The target is a DNA alkylation repair protein from Trichococcus flocculiformis.

Target sequence: GFKSKTDTVLLEEIIKNNLNQKEFFINKAIGWSLRDFSKTNPVWVRAFISAHKDDLSSLSIREGSKYV

Starting antibody Fv, with VH and VL each numbered sequentially: VH: QVQLLQSGAELVRPGASVTLSCKASGYTFTDYDIHWVKQTPVRGLDWIGAFEPEDELKASNQKVKGRAILTADKSSSTAYMELRSLTSEDSAVYYCTRENIDDYFDVWGTGTTVTVSS VL: DVLMTQTPLSLPVSLGGQASISCRSSQSLLLFQGNVLLEWYLQKPGQSPKLLIYKVSDRFSGVPDRFSGSGSGTDFTLKISRVETEDLGVYYCFQQQIYQFTFGGGTKLEIK

Predicted complex (target, then binder):
């Protein structure tokens, strides 16, 4: 998982490059990545989801917010 | 009370298409993902595809070669799978199933038997 | 594709005996969020499949503790102690860790 400021920049870049994709597994992977990082930094994940709620799919939000 | 009710048996000719339905009840349809699973006596269970109803996200097994078209009607809480260009290899029982937030299939439909005969 | 290979294909067992079913993946199922998404389903004669075990070893609600799952990496096992007639049917492992999701070929549990 991502553990540092450099890791959050990389995670954000990867997710942003894949927003608005209609492929099921891309969106599930986005959600799982957010879920995994929320174990380390739940505040960042909540803020990211809030900031991108109009661009993240419902699947990504559902999976990513499981623990936050 | 949570149920997935599947359409009845289909007898079709090779080369035709068939549309299978899966009506959800007892829960909020757009909160869960629907998967389709094929079963034959020889190969057992095969995952066919997934559909997320709110944003219409989809994926299907490469073995169906894009012949499986996954859709839904949110107003009737019904998922659909259309299979095109049928062959005898498509004769099977087809299940829909619901994936919950913990990523397992917690509710299964009763299955629809498709028989493709020449 | 990740191949899921189950052995044996058919497993005759005495009532009250123990059954062990193997499921091997062609690729390592990596930990994701501390979990491996490997499941076991049972299909009894004339019924739809139903979940027994998820996350390798977690029993689904209502599943007796004589069912246990274990394993990691490429090797996974379902064990059934004190086999009863209601346990007869076909057991499938399923991975949803690596695209495309795949079932094992099935193991039919039957009485000797």
């Amino acid at each position: 998982g991502f553990k540092s400021k450099t890791d959050t920049v990389l995670l954000e870049e990867i997710i942003k490059n894949n927003l608005n994709q209609k492929e099921f597994f891309i969106n599930k992977a986005i959600g799982w990545s957010l879920r995994d990082f929320s174990k380390t930094n739940p505040v960042w994940v909540r803020a990211f989801i809030s900031a991108h709620k109009d661009d993240l799919s419902s699947l990504s939000i559902r999976e990513g917010s499981k623990y936050v | 009370q949570v149920q997935l009710l599947q359409s009845g048996a289909e007898l079709v000719r090779p080369g035709a298409s068939v549309t299978l339905s899966c009506k959800a009840s007892g829960y909020t349809f757009t909160d869960y993902d629907i998967h389709w699973v094929k079963q034959t006596p020889v190969r057992g269970l095969d995952w066919i595809g997934a559909f997320e109803p709110e944003d219409e996200l989809k994926a299907s097994n490469q073995k169906v070669k894009g012949r499986a078209i996954l859709t839904a009607d949110k107003s009737s809480s019904t998922a659909y799978m259309e299979l095109r260009s049928l062959t005898s290899e498509d004769s099977a029982v087809y299940y829909c199933t619901r994936e919950n937030i913990d990523d397992y299939f917690d509710v299964w439909g009763t299955g629809t038997t498709v028989t493709v005969s020449s | 594709d990740v191949l899921m290979t189950q052995t044996p294909l058919s497993l005759p067992v005495s009532l009250g005996g123990q059954a062990s079913i193997s499921c091997r993946s062609s690729q390592s199922l990596l930990l994701f969020q501390g979990n491996v998404l490997l499941e076991w389903y049972l299909q009894k004669p004339g019924q739809s499949p139903k979940l027994l075990i998820y996350k390798v070893s977690d029993r689904f609600s209502g599943v007796p503790d004589r069912f246990s799952g274990s394993g990691s990496g490429t090797d996974f096992t379902l064990k059934i102690s004190r086999v009863e007639t209601e346990d007869l049917g076909v057991y499938y492992c399923f991975q949803q860790q690596i695209y495309q999701f795949t079932f094992g070929g099935g193991t039919k549990l039957e009485i000797k």

Every structure and every effect on binding described here came from computational prediction, and none was measured.

The first variant combined VH Glu54Thr and VH Asp55Tyr. Glu54 had rested against the target's Ser58, while Asp55 had hydrogen-bonded to that serine's side chain and backbone and also contacted Lys22 and Ser57. Taken on its own, this pair appeared to strongly disfavor predicted binding, so the starting design remained the template. Thr54 still touched Ser58, but Tyr55 lost the hydrogen bonds to it, and a new one from VH Glu52 apparently did not compensate. A bulky ring probably cannot replace a short carboxylate here, though either substitution could have contributed.

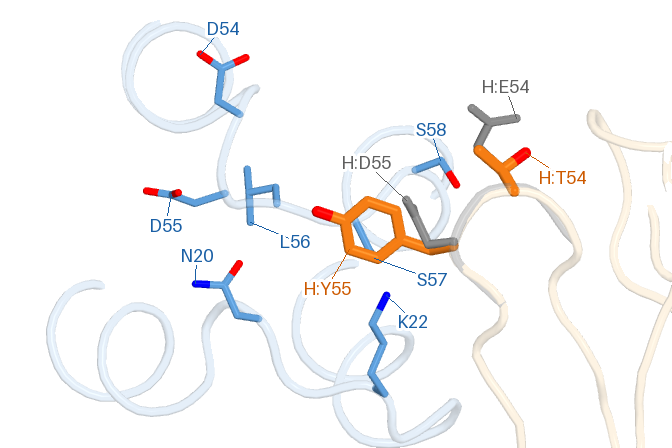
VH Asp55Tyr and Glu54Thr near the target's Lys22, Ser57 and Ser58, with old side chains in gray, new ones in orange and target residues in blue. The close-ups each come from a single predicted structure, whose polar contacts are dashed; the description keeps to bonds found in a majority of the models.

Next came VH Glu52Leu with VH Asp103Tyr. Glu52 had lain against the target's Phe24 and formed a salt bridge with Arg62. Asp103 had paired with the target's Lys28 and Arg35 and hydrogen-bonded to Trp32. The pair was worth a look because it severely impaired modelled binding, and it was dropped. No reliable pose emerged, so the new contacts are unknown. Removing acids that faced basic residues is a plausible cause.

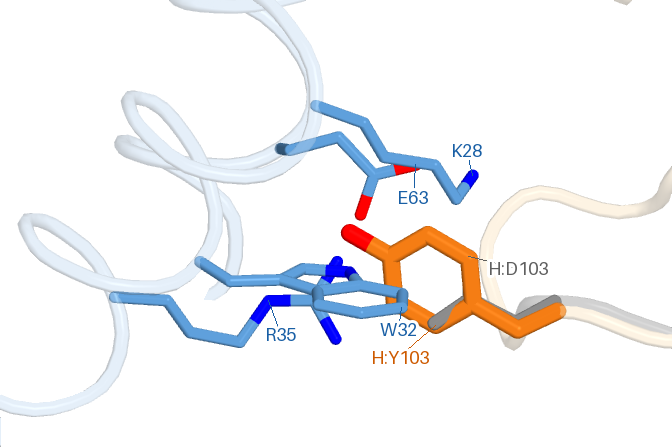
VH Asp103Tyr, with the variant laid onto the template's pose, beside the target's Lys28, Trp32, Arg35 and Glu63.

VH Ala50Glu and VH Lys58Val followed. Ala50 had sat against the target's Phe24, and Lys58 had made backbone-to-backbone hydrogen bonds with Lys22 and Phe24. These substitutions probably left the binder holding the target far less tightly, according to the prediction, and were discarded. Again the complex could not be placed with confidence. Glutamate may have crowded a charge against the aromatic ring, or valine may have disturbed the backbone pairing.

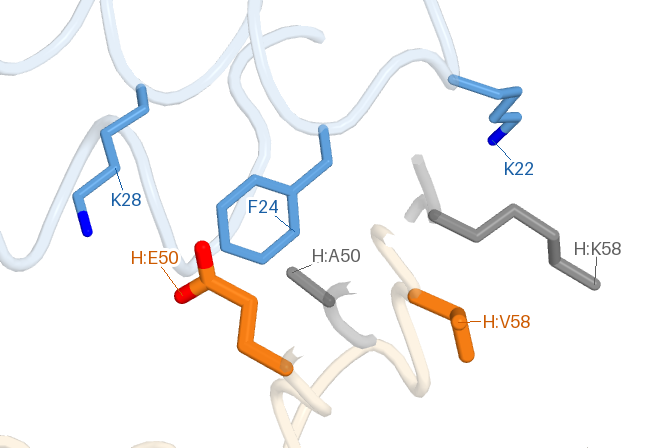
VH Ala50Glu and Lys58Val with the target's Lys22, Phe24 and Lys28.

Another variant carried VH Asp31Gly and VH Asp102Asn. Asp31 had bonded to the target's Arg62 through its own backbone, and Asp102 had formed a salt bridge with Lys66. The variant was expected to bind on par with the template, which stayed in place. Gly31 kept the backbone bond, which needs no side chain, and Asn102 hydrogen-bonded to Lys66. Neither charge seemed essential.

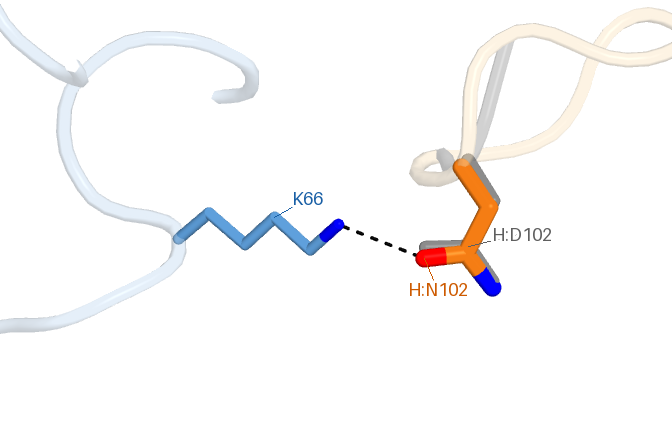
VH Asp102Asn beside the target's Lys66.

VH Asp33Gly was then paired with VH Asp103Glu. Asp33 had touched the target's Phe24 and formed a salt bridge with Arg62, while Asp103 had engaged Lys28, Trp32 and Arg35. Together they appeared to disfavor predicted binding and were not kept. Gly33 made no lasting contact. Glu103 held on to Trp32 and Arg35 but lost Lys28, and VL Leu37 came off Trp32. Either the missing side chain or the longer acid could have been responsible.

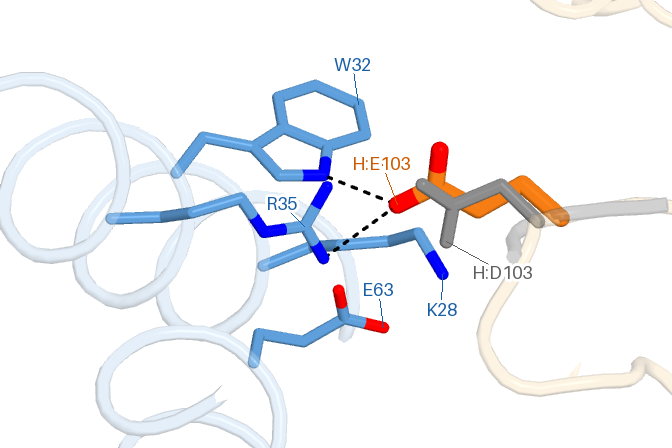
VH Asp103Glu among the target's Lys28, Trp32, Arg35 and Glu63.

VH Ala59Asn and VL Tyr99Pro changed residues that had both leaned on the target's Phe25. This combination deserved a look because it improved computed binding, and it became the template. Pro99 maintained contact with Phe25. Asn59 nestled against Phe24 and Phe25 and hydrogen-bonded to their backbone and to Glu23. A small amide can satisfy exposed backbone groups as alanine cannot, which may explain the gain, although proline's share was not isolated.

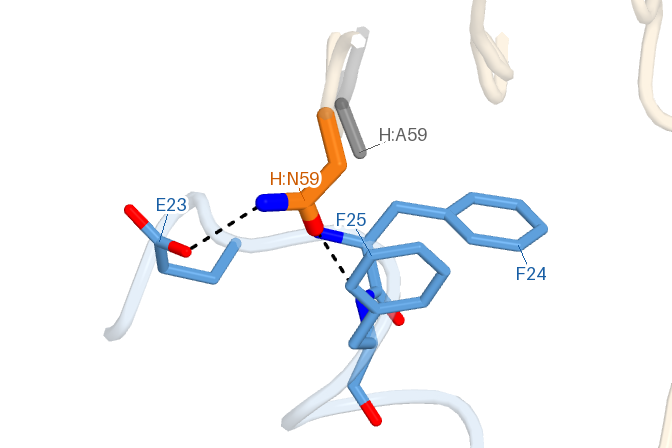
VH Ala59Asn with the target's Glu23, Phe24 and Phe25.

VH Tyr32His and VL Gly34Ser altered positions that had made no consistent contact with the target. In the prediction, they probably left the binder attached just as tightly, and the template was unchanged. His32 grazed the target's Arg62, and Ser34 hydrogen-bonded to Asp36 and Lys39. Such bonds at the edge of an interface may do little more than replace bonds to water.

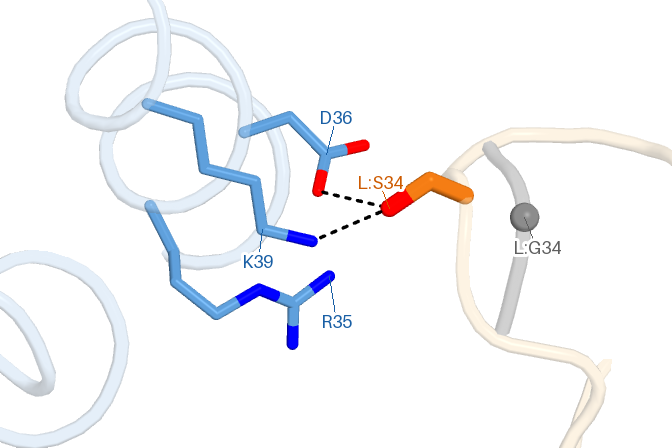
VL Gly34Ser, with the old binder laid onto the new pose, near the target's Arg35, Asp36 and Lys39.

The next variant brought together VL Gln33Thr, Asn35Asp and Ile98Pro. In the template, Gln33 had only brushed the target's Asp36, Asn35 had barely reached Lys39, and Ile98 had no stable contact. The variant was predicted to show stronger binding and took over as the template. Thr33 settled against the target's Trp32 and Asp36, and Pro98 against Phe25 and Trp32, while Asp35 remained marginal. VL Leu31 also reached Trp32, VL Phe32 met Ser33, and the backbone of VH Ile101 bonded to Arg35. Closer packing around the target's aromatic rings was the likely benefit, but no single substitution could be credited.

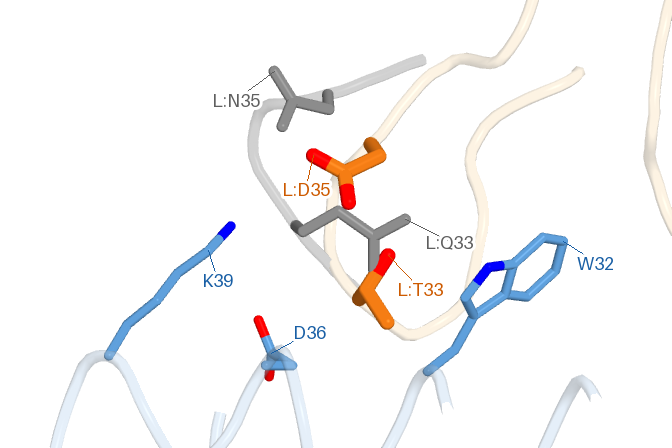
VL Gln33Thr and Asn35Asp with the target's Trp32, Asp36 and Lys39.

VH Tyr32Gln came with VH Asn59Arg. Tyr32 now skimmed the target's Arg62, and Asn59 held its hydrogen bonds to Glu23 and the backbone of Phe24 and Phe25. As a pair, the substitutions appeared to weigh heavily against modelled binding and were set aside. Gln32 stayed peripheral. Arg59 formed a salt bridge with Glu23 and still touched Phe25, but gave up the backbone bonds and the contact with Phe24. A close fit there seemed to matter more than complementary charge.

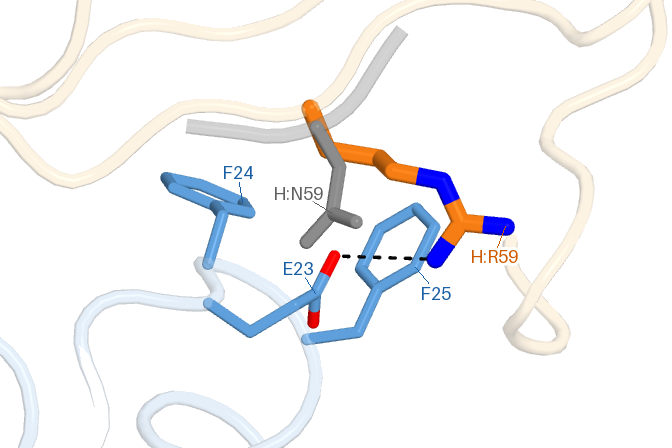
VH Asn59Arg beside the target's Glu23, Phe24 and Phe25.

VH Glu54Asp, Asn59Leu and Glu99Asp were tried together. Glu54 had touched the target's Ser58, Asn59 had bonded to the stretch from Glu23 to Phe25, and Glu99 had paired with Lys28. The set was notable for sharply impairing predicted binding, so the template stood. Asp54 gained a hydrogen bond to Ser58, and Asp99 kept the salt bridge. Leu59 touched both phenylalanines without hydrogen bonding, while VH His35 lost Phe24 and VH Trp47 lost Phe25. Leucine is close to asparagine in size, so the missing polar group was a reasonable suspect, though the shortened acids may also have mattered.

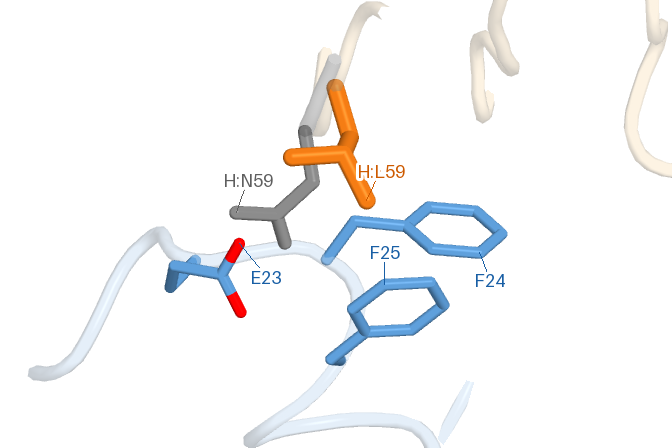
VH Asn59Leu against the target's Glu23, Phe24 and Phe25.

In VL, Thr33Arg was combined with Phe101Leu. Thr33 had contacted the target's Trp32 and Asp36, and Phe101 had rested on Phe25. Computed binding was probably just as tight as before, and neither was adopted. Arg33 stayed on Trp32 despite approaching the like-charged Arg35, and Leu101 still covered Phe25, suggesting some freedom at both positions. VH Asn59 lost its bonds to the target's backbone without evident cost, a result the contacts did not explain.

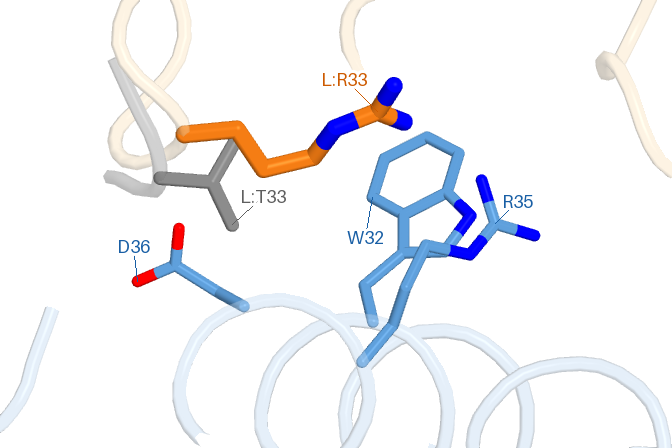
VL Thr33Arg near the target's Trp32, Arg35 and Asp36.

VH Asp33Asn was next, alongside VL Gly34Ser and VL Leu37Trp. Asp33 had engaged the target's Phe24 and Arg62, Gly34 had no regular partner, and Leu37 had lain against Trp32. This variant was expected to bind about as well as the template and did not replace it. Asn33 kept Phe24 and hydrogen-bonded to Arg62, Trp37 stayed on Trp32, and Ser34 again reached Asp36 and Lys39. VL Asp35 gained a salt bridge to Lys39, while VH Ile101 lost Arg35 and Lys66. Gains and losses may have cancelled, but VH position 33 seemed able to do without its charge.

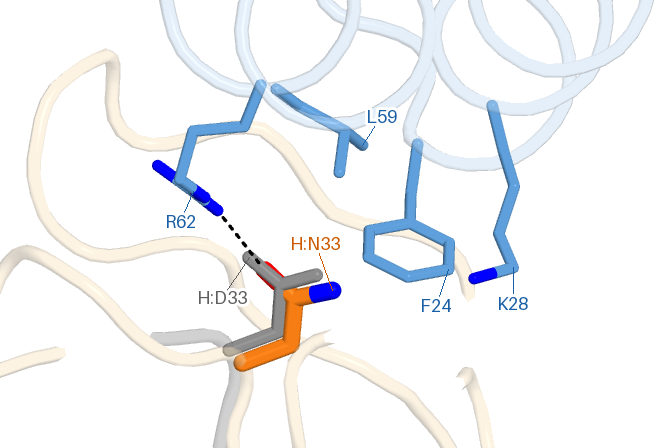
VH Asp33Asn with the target's Phe24, Lys28, Leu59 and Arg62.

Another variant joined VH Tyr32Trp, Leu57Ser and Asn59Lys. Tyr32 had scarcely touched the target's Arg62, Leu57 had fitted among Lys22, Phe24, Asn27 and Leu59, and Asn59 had bonded to the segment from Glu23 to Phe25. Taken together, these appeared highly unfavorable to predicted binding and were left behind. The new tryptophan remained marginal. Ser57 kept Phe24 and hydrogen-bonded to Asn27 but lost the target's Lys22 and Leu59. Lys59, like arginine before it, traded the backbone bonds for a salt bridge to Glu23. Thinner packing and a poor fit at VH position 59 could both have hurt.

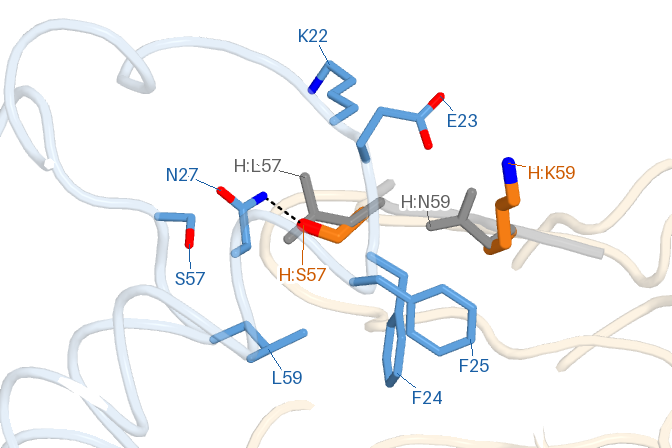
VH Leu57Ser and Asn59Lys near the target's Lys22, Glu23, Phe24, Phe25, Asn27 and Leu59.

VH Leu57Asn and Asn59Phe revisited the same residues, the leucine tucked beside the target's Phe24 and Leu59 and the asparagine bonded along Glu23 to Phe25. The pair merited a look because it impaired modelled binding, and the template was retained. Asn57 touched Lys22 and Phe24 and hydrogen-bonded to Asn27, but lost the target's Leu59. Phe59 touched only Phe25, and VH Glu52 lost its salt bridge to Arg62. The site seemed to prefer the original arrangement, with the nonpolar residue at VH 57 and the polar one at VH 59.

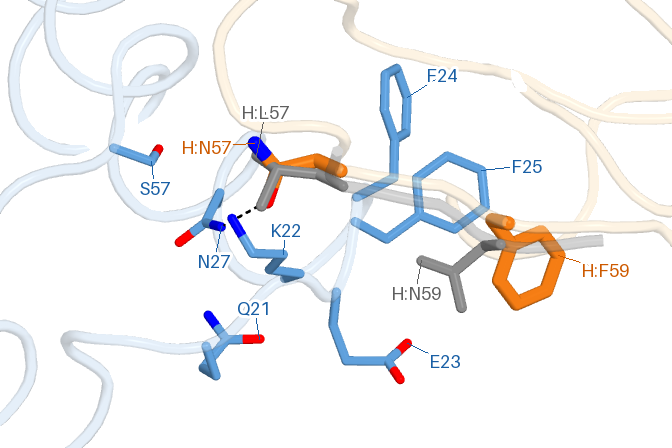
VH Leu57Asn and Asn59Phe near the target's Lys22, Glu23, Phe24, Phe25 and Asn27.

VH Asn59Asp was tested with VL Leu31Phe. Asn59 had bonded to the target's Glu23 and the adjoining backbone, and Leu31 had touched Trp32. By the prediction, these probably left binding about as tight as the template's, and they were not carried forward. Phe31 stayed on Trp32, though VL Thr33 slipped off it. Asp59 preserved the packing and backbone bonds at Phe24 and Phe25 despite lying near the negative Glu23. This suggested that a short, hydrogen-bonding side chain counted for more than its charge.

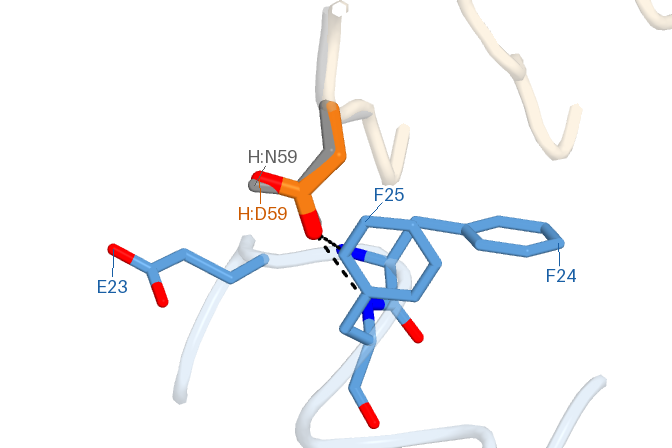
VH Asn59Asp beside the target's Glu23, Phe24 and Phe25.

The best design overall carried VH Ala59Asn with VL Gln33Thr, Asn35Asp, Ile98Pro and Tyr99Pro. It was predicted to bind better than the starting antibody, with moderate confidence in the modelled interface.

Final sequence: VH: QVQLLQSGAELVRPGASVTLSCKASGYTFTDYDIHWVKQTPVRGLDWIGAFEPEDELKNSNQKVKGRAILTADKSSSTAYMELRSLTSEDSAVYYCTRENIDDYFDVWGTGTTVTVSS VL: DVLMTQTPLSLPVSLGGQASISCRSSQSLLLFTGDVLLEWYLQKPGQSPKLLIYKVSDRFSGVPDRFSGSGSGTDFTLKISRVETEDLGVYYCFQQQPPQFTFGGGTKLEIK

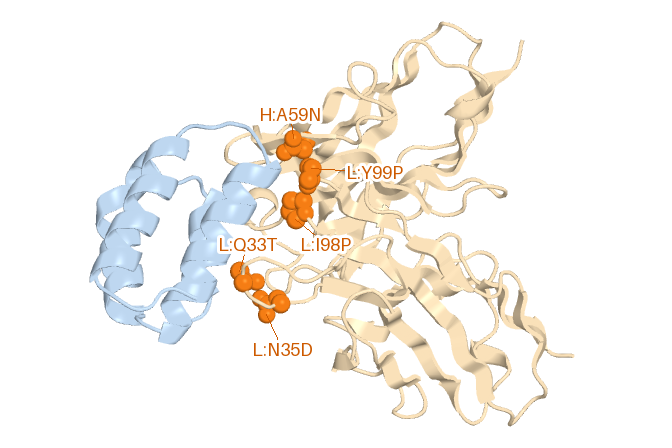
The whole final complex, with the target in pale blue, the binder in pale orange and side chains that differ from the start as orange spheres.

The predictions favored a binder that packed closely around the target's Phe24, Phe25 and Trp32. That meant a small residue at VH 50, leucine at VH 57, and compact side chains such as the prolines at VL 98 and 99. At VH 59 they favored asparagine or aspartate, short and polar enough to meet the target's backbone. Variants with arginine, lysine, leucine or phenylalanine there all fared worse.

They also favored keeping VH Asp55 at the target's Ser58, VH Glu52 at Arg62, and VH Asp103 between Lys28, Trp32 and Arg35. Neutral amides were tolerated at VH 33 and 102, while extra hydrogen bonds from VL 34 brought no clear predicted gain. Since substitutions always came in groups, these preferences remain inferences, but the changes to avoid appeared to be bulky replacements for the short acids at VH 55 and 103, glycine at VH 33, a charge at VH 50, and polar residues at VH 57.